Nanobody substitutions against a cupin-domain protein from Gammaproteobacteria

The surface covered by this binder is a sheet of β-strands with a loop along one edge. Its middle is greasy, built from isoleucine, leucine and phenylalanine side chains, while lysines, arginines and small polar residues sit around it. The target is a Cupin 2 conserved barrel domain-containing protein from Gammaproteobacteria, and the sequence below may be one domain of it. The binder is a nanobody, a single antibody domain that makes most of its contacts through three loops, CDR1, CDR2 and CDR3. Everything said here about structure and binding was computed by a structure prediction model, and no assay has tested any of it.

Target sequence: MTRQNRTINLCVTLLFCAPYSLAASSGQREVVLNNADVEVVRLTYPAGTESGMHTHTYDNRVVYFIKGGTLILIPEDSRKPSTKLLATDGQTLFLPATTHNVRNIGKMEVVILETELK

Starting nanobody: QVQLVESGGGLVQPGGSLRLSCAASGFLISNAVMGWYRQAPGKQRELVARFIPDDPSNYADSVKGRFTISGDNAKNTVYLQMNSLKPEDTAVYYCNAQIVRLNGYLDEEDYWGQGTQVTVSS

The two are predicted to dock like this:
């Protein structure tokens, strides 16, 4: 008779699924306002973190840099060039829909208020 | 005026090496994302290498360990050292500079060299 249920439940799974050390490489996304017209999110990128590949499906968005820094925008299509964005505090950009990964390659945290225009 | 001038292509035997150079003018390479792309006949252009400090995704899987991108800010020049060349590395190699202007929009300006042919054949 094995003790399969109990000890295996130890769920060594917990240890192997040990909490996202990979998540430590990801930035944070907090929805701060969402209504029929806009979705506003706060994005926080500690140094060396990234968003992961994601799609902005609305046609346009406005981003405001609460804390600026150096970001690389990496398009989904590897045939297309990456974009280095050197942003300062208080900078505002109007950006179209895209699919990309955003990486903080600077040494300081970047904080963005991003407003999707529905 | 932005210019990218590539050099160093040629014919080489399998297992050989080449060093490509891309001399840039009209901007500082430190302010751009510099990269090397290649296009084989009948195929889409693909990323080979890009110059982002300490980034393991700088290289296409097919060239990792064989190719090295580097930069010389003083000469405003980017290099691609290509070792252990294989027939499938045969392509036109392009230097690329992605330059961004921030004017309330993200104005991306792509600049490409004319390309340099690399042919790996017995």
């Amino acid at each position: 008779m094995t003790r399969q249920n109990r000890t295996i439940n130890l769920c060594v799974t917990l240890l192997f699924c040990a909490p996202y050390s990979l998540a430590a490489s990801s930035g944070q996304r907090e929805v701060v306002l969402n209504n029929a017209d806009v979705e506003v999110v706060r994005l926080t990128y500690p140094a060396g973190t990234e968003s992961g590949m994601h799609t902005h499906t609305y046609d346009n968005r406005v981003v405001y840099f609460i804390k600026g820094g150096t970001l690389i925008l990496i398009p989904e299509d590897s045939r297309k060039p990456s974009t280095k964005l050197l942003a300062t505090d208080g900078q505002t950009l109007f950006l179209p829909a895209t699919t990309h990964n955003v990486r903080n390659i600077g040494k300081m945290e970047v904080v963005i208020l991003e407003t999707e225009l529905k | 005026q932005v210019q990218l001038v590539e050099s160093g292509g040629g014919l080489v035997q399998p297992g050989g090496s080449l060093r490509l150079s891309c001399a840039a003018s009209g901007f500082l390479i430190s302010n751009a994302v510099m990269g090397w792309y290649r296009q084989a006949p009948g195929k889409q252009r693909e990323l080979v290498a890009r110059f982002i400090p300490d980034d393991p995704s700088n290289y296409a899987d097919s060239v990792k360990g064989r190719f090295t991108i580097s930069g010389d800010n003083a000469k405003n020049t980017v290099y691609l050292q290509m070792n252990s060349l294989k027939p499938e590395d045969t392509a036109v190699y392009y230097c690329n500079a992605q330059i961004v202007r921030l004017n309330g929009y993200l104005d991306e300006e792509d600049y490409w060299g004319q390309g340099t042919q690399v042919t790996v054949s017995s």

Residues are numbered sequentially along each chain, not by an antibody scheme. In the starting model, CDR1 lay near the target's K84, with the binder's S30 hydrogen-bonded to it through its backbone. CDR2 met the loop from S78 to S82 and the strand residue I72. CDR3 ran along the greasy strands, touching L85, L93, F94 and L95. Each step below changed the working design, meaning the best design so far.

Step 1 combined three substitutions: S30R in CDR1, I52Y in CDR2 and Y105R in CDR3. S30 made the backbone hydrogen bond to K84, I52 packed against I72, and Y105 lay against F94. Following S30R, I52Y and Y105R, the target was predicted to be bound far worse than by the working design, which stayed unchanged. The model gave no reliable placement for the new side chains. One likely factor is that Y105R put a charge where an aromatic ring had met F94, but the three effects cannot be separated.

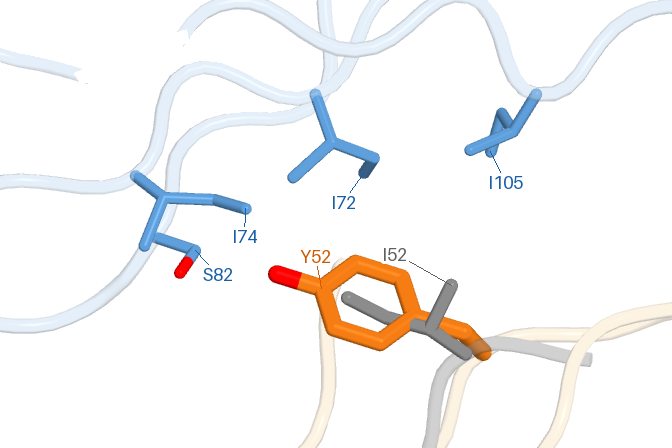
Close-up of I52Y laid onto the earlier design's pose, with the old side chain in gray, the new one in orange and the target's I72, I74, S82 and I105 in blue. Only one of the repeated predictions is pictured each time, with dashes for its possible hydrogen bonds; the text counts only contacts that most of the models share.

Step 2 substituted N31E in CDR1. N31 made only a slight contact with the target's K84. With N31E present, the binder's hold on the target was predicted to stay about the same, and the substitution was not carried forward. E31 also did no more than brush K84. Opposite charges attract, but the contact was probably too slight for that to count.

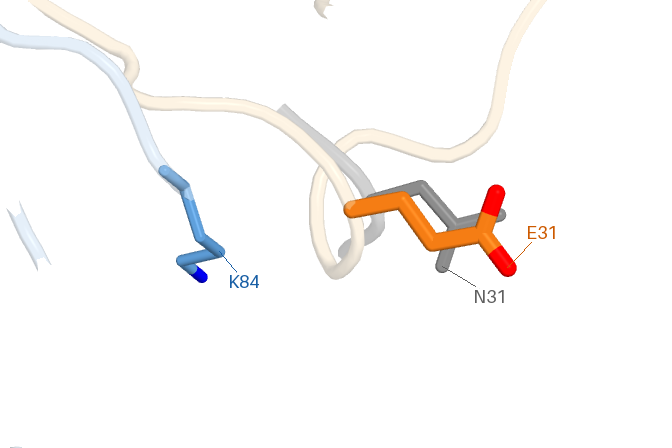
Close-up of N31E beside the target's K84.

Step 3 substituted G104R in CDR3. G104 shared a backbone-to-backbone hydrogen bond with the target's F94, running alongside the strand with no side chain of its own. By the model's reading, G104R was a loss for binding, and the working design kept its glycine. R104 could not be placed with confidence. A long, charged side chain was probably hard to fit where glycine had needed no room.

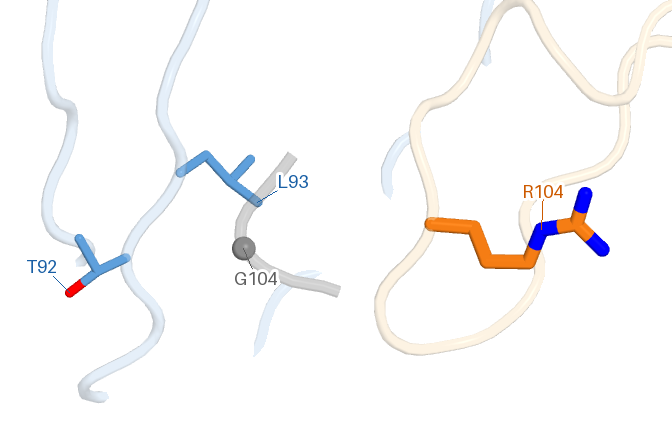
Close-up of G104R laid onto the earlier design's pose, near the target's T92 and L93.

Step 4 paired two CDR2 substitutions, I52F and D55V. I52 packed against I72, and D55 formed a salt bridge with the target's R103. Predicted binding by the I52F, D55V variant trailed that of the working design by a wide margin, so neither was kept. No dependable contacts were modelled for F52 or V55. Valine has no charge to offer R103, which may explain part of the loss, though the pair leaves the shares unknown.

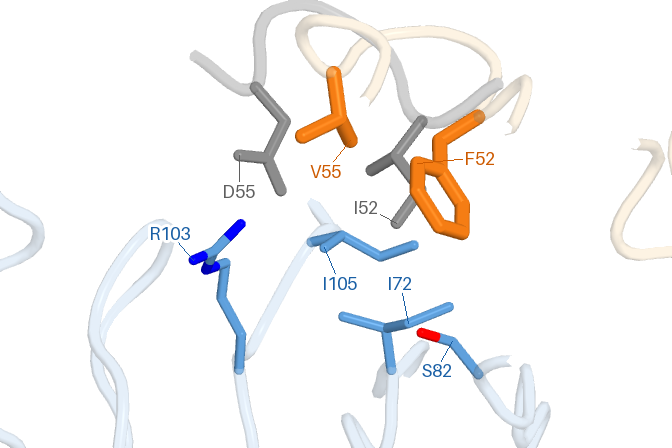
Close-up of I52F and D55V, with the target's I72, S82, R103 and I105.

Step 5 brought together D55N in CDR2 with N96Q and L102I in CDR3. D55 held the salt bridge to R103, N96 packed against P81, and L102 sat among L85, Q91 and L93. The trio D55N, N96Q and L102I likely disfavored complex formation, with a large predicted drop, and the working design stood. The model was unsure where any of the three new residues went. Asparagine is similar in size to aspartate but uncharged, so losing the salt bridge is a plausible contributor. The other two may matter as well.

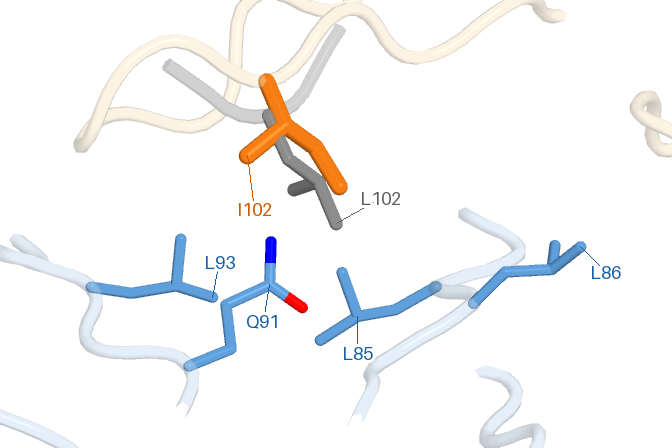
Close-up of L102I, with the target's L85, L86, Q91 and L93.

Step 6 substituted R50L in CDR2. R50 reached the target's loop and hydrogen-bonded to S82. Following R50L, the target was predicted to be bound worse than by the working design, which kept its arginine. L50 had no trustworthy placement. Leucine cannot form hydrogen bonds through its side chain, so it probably left this polar loop unsatisfied.

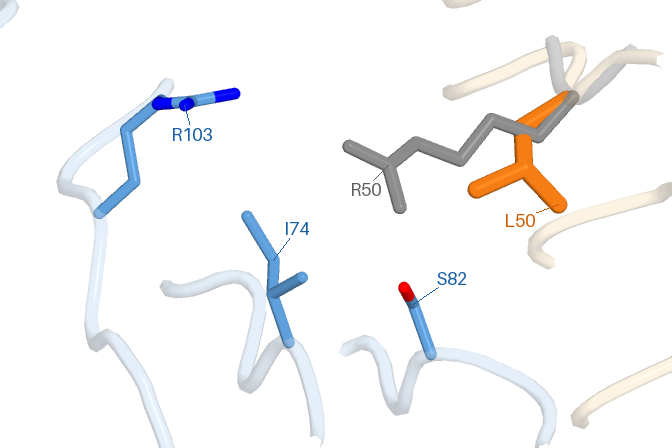
Close-up of R50L laid onto the earlier design's pose, near the target's I74, S82 and R103.

Step 7 joined D55Y in CDR2 to Y105G in CDR3. D55 was the salt-bridge partner of R103, and Y105 lay against F94. With D55Y and Y105G present, the binder's hold on the target was predicted to loosen greatly, and both were dropped. Neither new residue was placed with confidence. The change removed a negative charge facing R103 and an aromatic ring facing F94, and this step alone cannot say which mattered more.

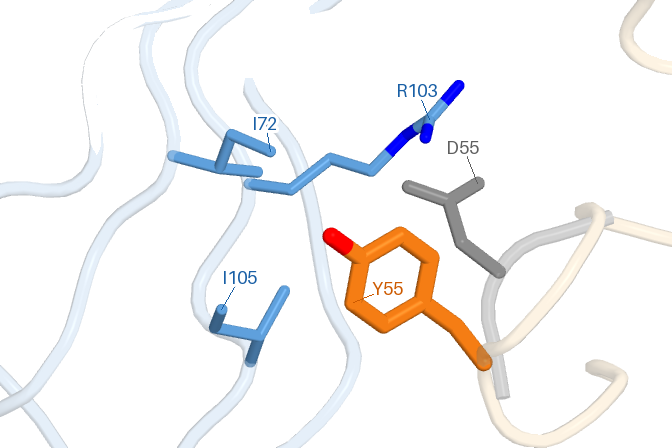
Close-up of D55Y, with the target's I72, R103 and I105.

Step 8 made two substitutions in CDR3, V100S and L102F. V100 packed against T83, and L102 against L85, Q91 and L93. By the model's reading, the V100S, L102F pair was a heavy loss for binding, and the working design went on without it. The contacts of S100 and F102 were left unresolved. The larger phenylalanine ring may have fitted poorly where leucine had sat, but V100S could also have contributed.

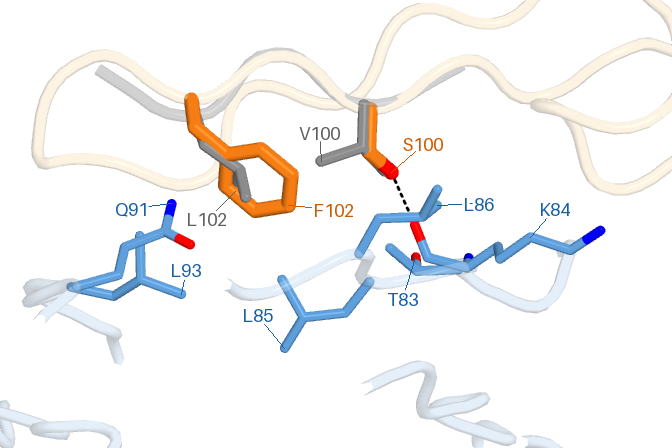
Close-up of L102F and V100S, with the target's T83, K84, L85, L86, Q91 and L93.

Step 9 changed three CDR3 positions at once: Q98N, Y105G and L106I. Q98 packed against P81 and T83, Y105 against F94, and L106 against L85 and L95. Predicted binding by the Q98N, Y105G, L106I variant resembled that of the working design, which was left as it was. N98 kept P81 but lost T83, and G105 only grazed L93, F94 and L95. I106 held both leucines, probably because isoleucine is as greasy as leucine and the same size.

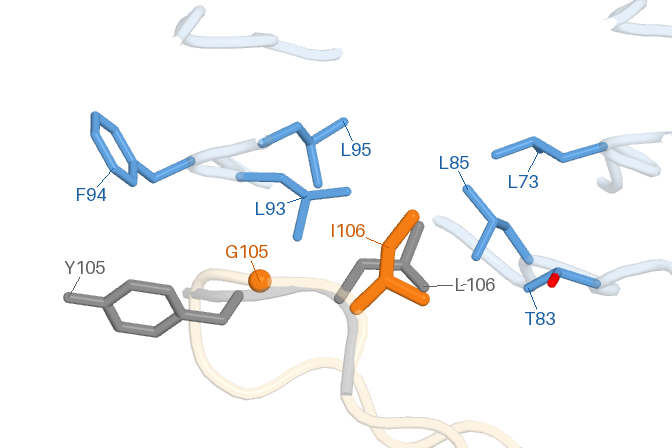
Close-up of L106I and Y105G, with the target's L73, T83, L85, L93, F94 and L95.

Step 10 combined P53F in CDR2 with V100A in CDR3. P53 had no steady contact with the target, while V100 packed against T83. The P53F, V100A pair likely favored complex formation, with a plain predicted gain, and both substitutions entered the working design. F53 packed against I74 and R103, whereas A100 only skimmed T83 and K84. The new aromatic contact is the likelier source of the gain, although neither substitution was tested alone.

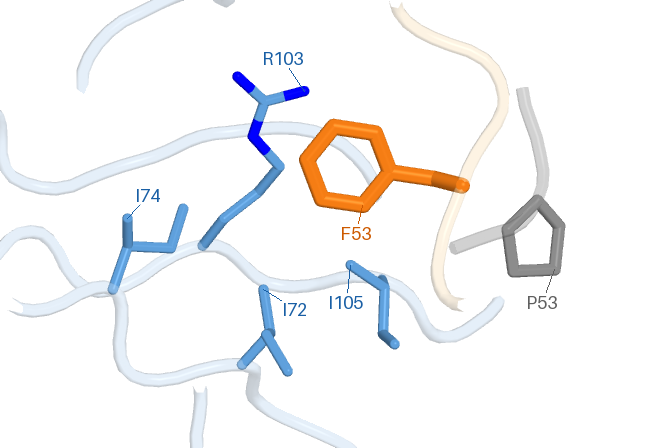
Close-up of P53F, with the target's I72, I74, R103 and I105.

Step 11 substituted I52F in CDR2, this time by itself and beside the new F53. I52 packed against I72. Following I52F, the target was predicted to be bound far worse than by the working design, which retained isoleucine. F52 had no confident position. Since nothing else changed, the loss belongs to this substitution, and the likeliest reason is that the bulkier ring did not fit where isoleucine had.

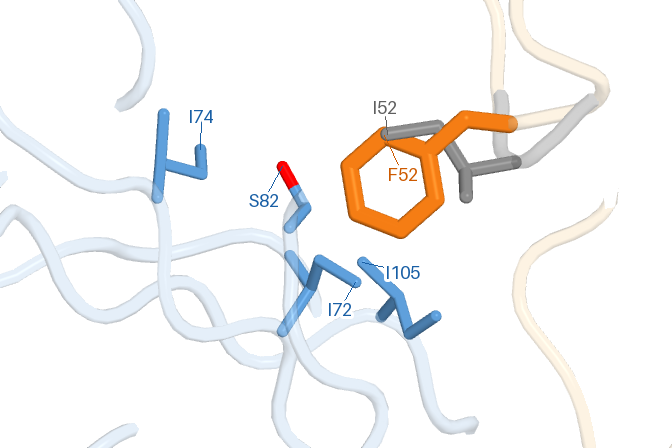
Close-up of I52F laid onto the earlier design's pose, near the target's I72, I74, S82 and I105.

Step 12 substituted R50K in CDR2. In the working design of that point, the side chain of R50 hydrogen-bonded to the backbone of the target's S78 and K80. With R50K present, the binder's hold on the target was predicted to tighten, and K50 was carried forward. Lysine kept both of those bonds and added one to S82. That extra polar contact is a reasonable explanation, since the positive charge was the same before and after.

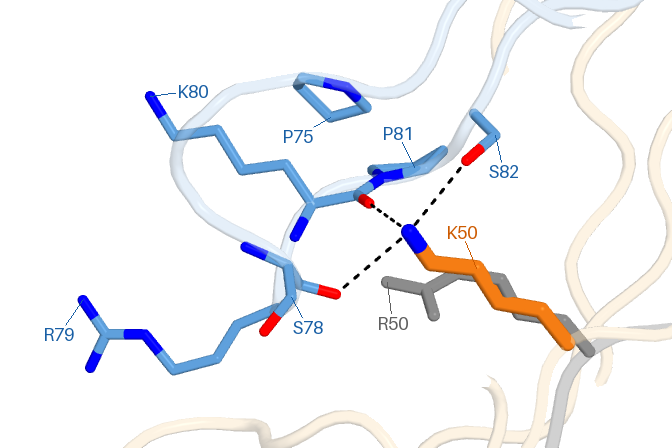
Close-up of R50K, with the target's P75, S78, R79, K80, P81 and S82.

Step 13 combined A32G in CDR1 with Q98H and D107R in CDR3. A32 just touched K84, Q98 packed against P81, and D107 had no steady contact. By the model's reading, the A32G, Q98H, D107R set was a gain for binding, and all three joined the working design. G32 made a backbone hydrogen bond to K84, and H98 packed against P81 and T83 while also hydrogen-bonding to T83. R107 still touched nothing steadily. The new polar contacts probably helped, but the credit cannot be divided.

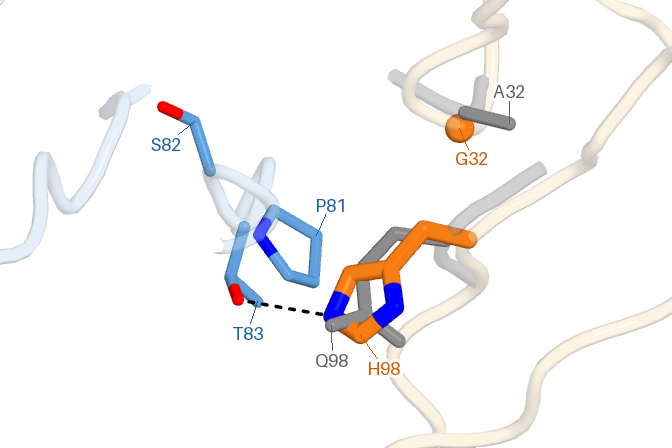
Close-up of Q98H and A32G, with the target's P81, S82 and T83.

Step 14 paired K50R and F53S, both in CDR2. K50 hydrogen-bonded to the backbone of S78 and K80 and to S82, and F53 packed against I74 and R103. Predicted binding by the K50R, F53S variant trailed that of the working design, which kept lysine and phenylalanine. R50 lost the bond to S82, and S53 made only faint contact with K84 and I105. D55 regained its salt bridge with R103, while L47 lost R79 and L106 lost L85. Small, polar serine probably could not replace the ring's packing.

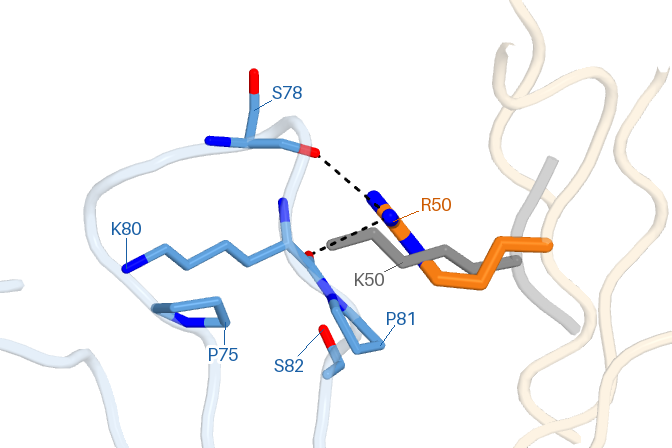
Close-up of K50R, with the target's P75, S78, K80, P81 and S82.

Step 15 combined F53W in CDR2 with L106S and E108T in CDR3. F53 packed against I74 and R103, L106 against L85 and L95, and E108 both packed against T83 and hydrogen-bonded to it. The F53W, L106S, E108T set likely disfavored complex formation, with a large predicted drop, and none of it was kept. W53 touched more of the target, adding I72 and I105. S106 and T108, however, kept only marginal contacts. Swapping greasy leucine for polar serine is a likely contributor, though not a proven one.

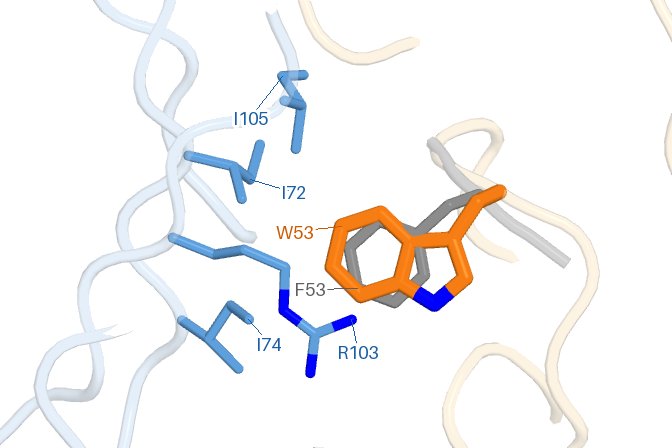
Close-up of F53W, with the target's I72, I74, R103 and I105.

Step 16 made two CDR3 substitutions, L102F and G104S. L102 packed against Q91 and L93, and G104 held its backbone pairing with F94. Following L102F and G104S, the target was predicted to be bound worse than by the working design, which did not change. F102 touched L85, A87, Q91 and L93, and S104 preserved the pairing with F94. The contacts therefore do not explain the loss.

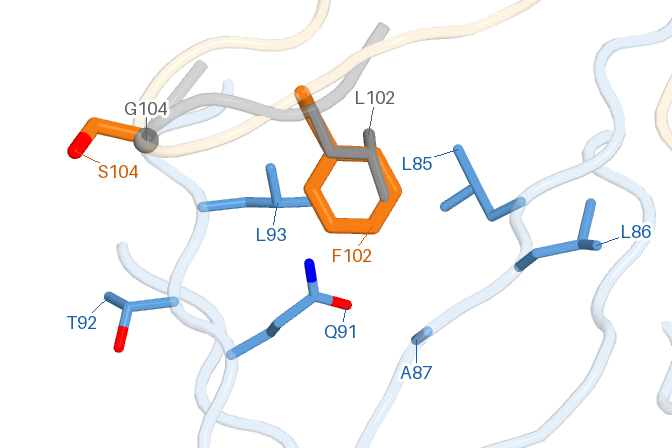
Close-up of L102F and G104S, with the target's L85, L86, A87, Q91, T92 and L93.

Step 17 substituted L106Q in CDR3. L106 packed against L85 and L95. With L106Q present, the binder's hold on the target was predicted to loosen, and leucine stayed in the working design. Q106 packed against L93 and hydrogen-bonded to the backbone of F94, but it gave up both leucines, and the neighboring Y105 lost F94. A polar side chain was probably a poor trade on so greasy a patch, even with a new hydrogen bond.

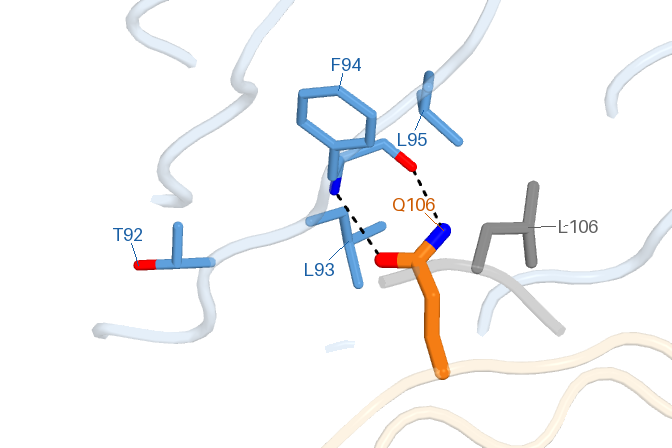
Close-up of L106Q with the old binder laid onto the new pose, near the target's T92, L93, F94 and L95.

Step 18 paired S30Y in CDR1 with L102F in CDR3. S30 hydrogen-bonded to K84 through its backbone, and L102 packed against Q91 and L93. By the model's reading, the S30Y, L102F pair was a loss for binding, and neither was adopted. Y30 kept the bond to K84, and F102 kept the same two partners as leucine. Nothing in the listed contacts accounts for the drop.

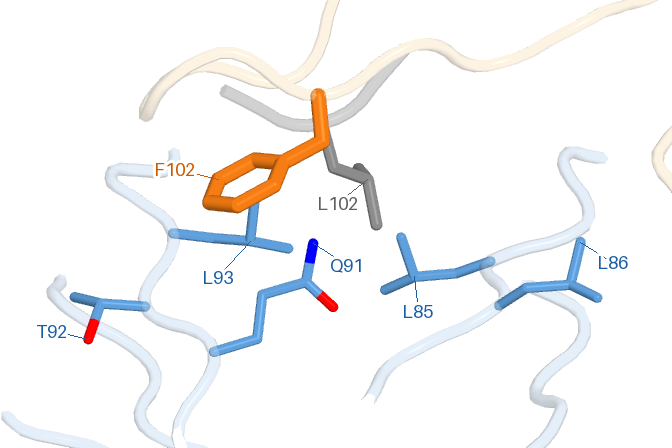
Close-up of L102F, with the target's L85, L86, Q91, T92 and L93.

Step 19 combined S30A in CDR1 with E108T in CDR3. S30 made its backbone bond to K84, and E108 packed against T83 and hydrogen-bonded to it. Predicted binding by the S30A, E108T variant resembled that of the working design, which remained in place. A30 kept the bond to K84, as might be expected of a bond that does not use the side chain. T108 barely met T83, a loss the model appeared to tolerate.

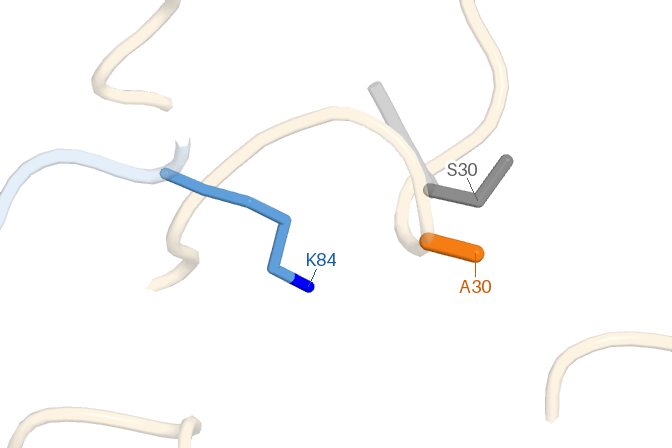
Close-up of S30A beside the target's K84.

The best design overall was the one reached at step 13. It carries A32G, R50K, P53F, Q98H, V100A and D107R, and it was predicted to bind far better than the starting nanobody, with a confidently modelled interface.

Best design: QVQLVESGGGLVQPGGSLRLSCAASGFLISNGVMGWYRQAPGKQRELVAKFIFDDPSNYADSVKGRFTISGDNAKNTVYLQMNSLKPEDTAVYYCNAHIARLNGYLREEDYWGQGTQVTVSS

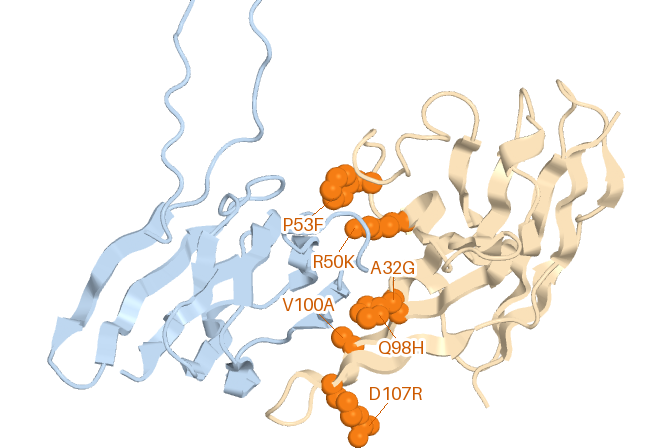
The whole final complex, with the target in pale blue, the binder in pale orange and the side chains that differ from the start shown as orange spheres.

What this target wants from a binder, as far as the predictions go, is a greasy core with polar contacts at the loop. At position 52 they favor isoleucine against I72, since phenylalanine alone cost a great deal. At 106 they favor a greasy, aliphatic side chain against L85 and L95: glutamine alone hurt, while isoleucine was tolerated in a combination. Leucine looks the safest choice at 102, because every variant with isoleucine or phenylalanine there did worse, though always with other changes. Glycine suits 104, where arginine alone was a loss.

At the loop from S78 to S82, position 50 calls for a long side chain that can hydrogen-bond. Lysine was favored over arginine, and leucine lost ground. Phenylalanine at 53, against I74 and R103, and histidine at 98, against P81 and T83, both arrived with gains, but in company. Keeping aspartate at 55 is prudent, since each replacement came with a large loss. That evidence is mixed with other changes, and the salt bridge to R103 is not among the best design's main contacts.

Positions 30 and 31 look more forgiving: alanine at 30, tried with E108T, and glutamate at 31 both left predicted binding about level. The main things to avoid are bulky rings at 52, polar side chains at 106 and a large charged residue at 104. More contacts did not always mean a better prediction, as the tryptophan at 53 and the phenylalanine at 102 showed.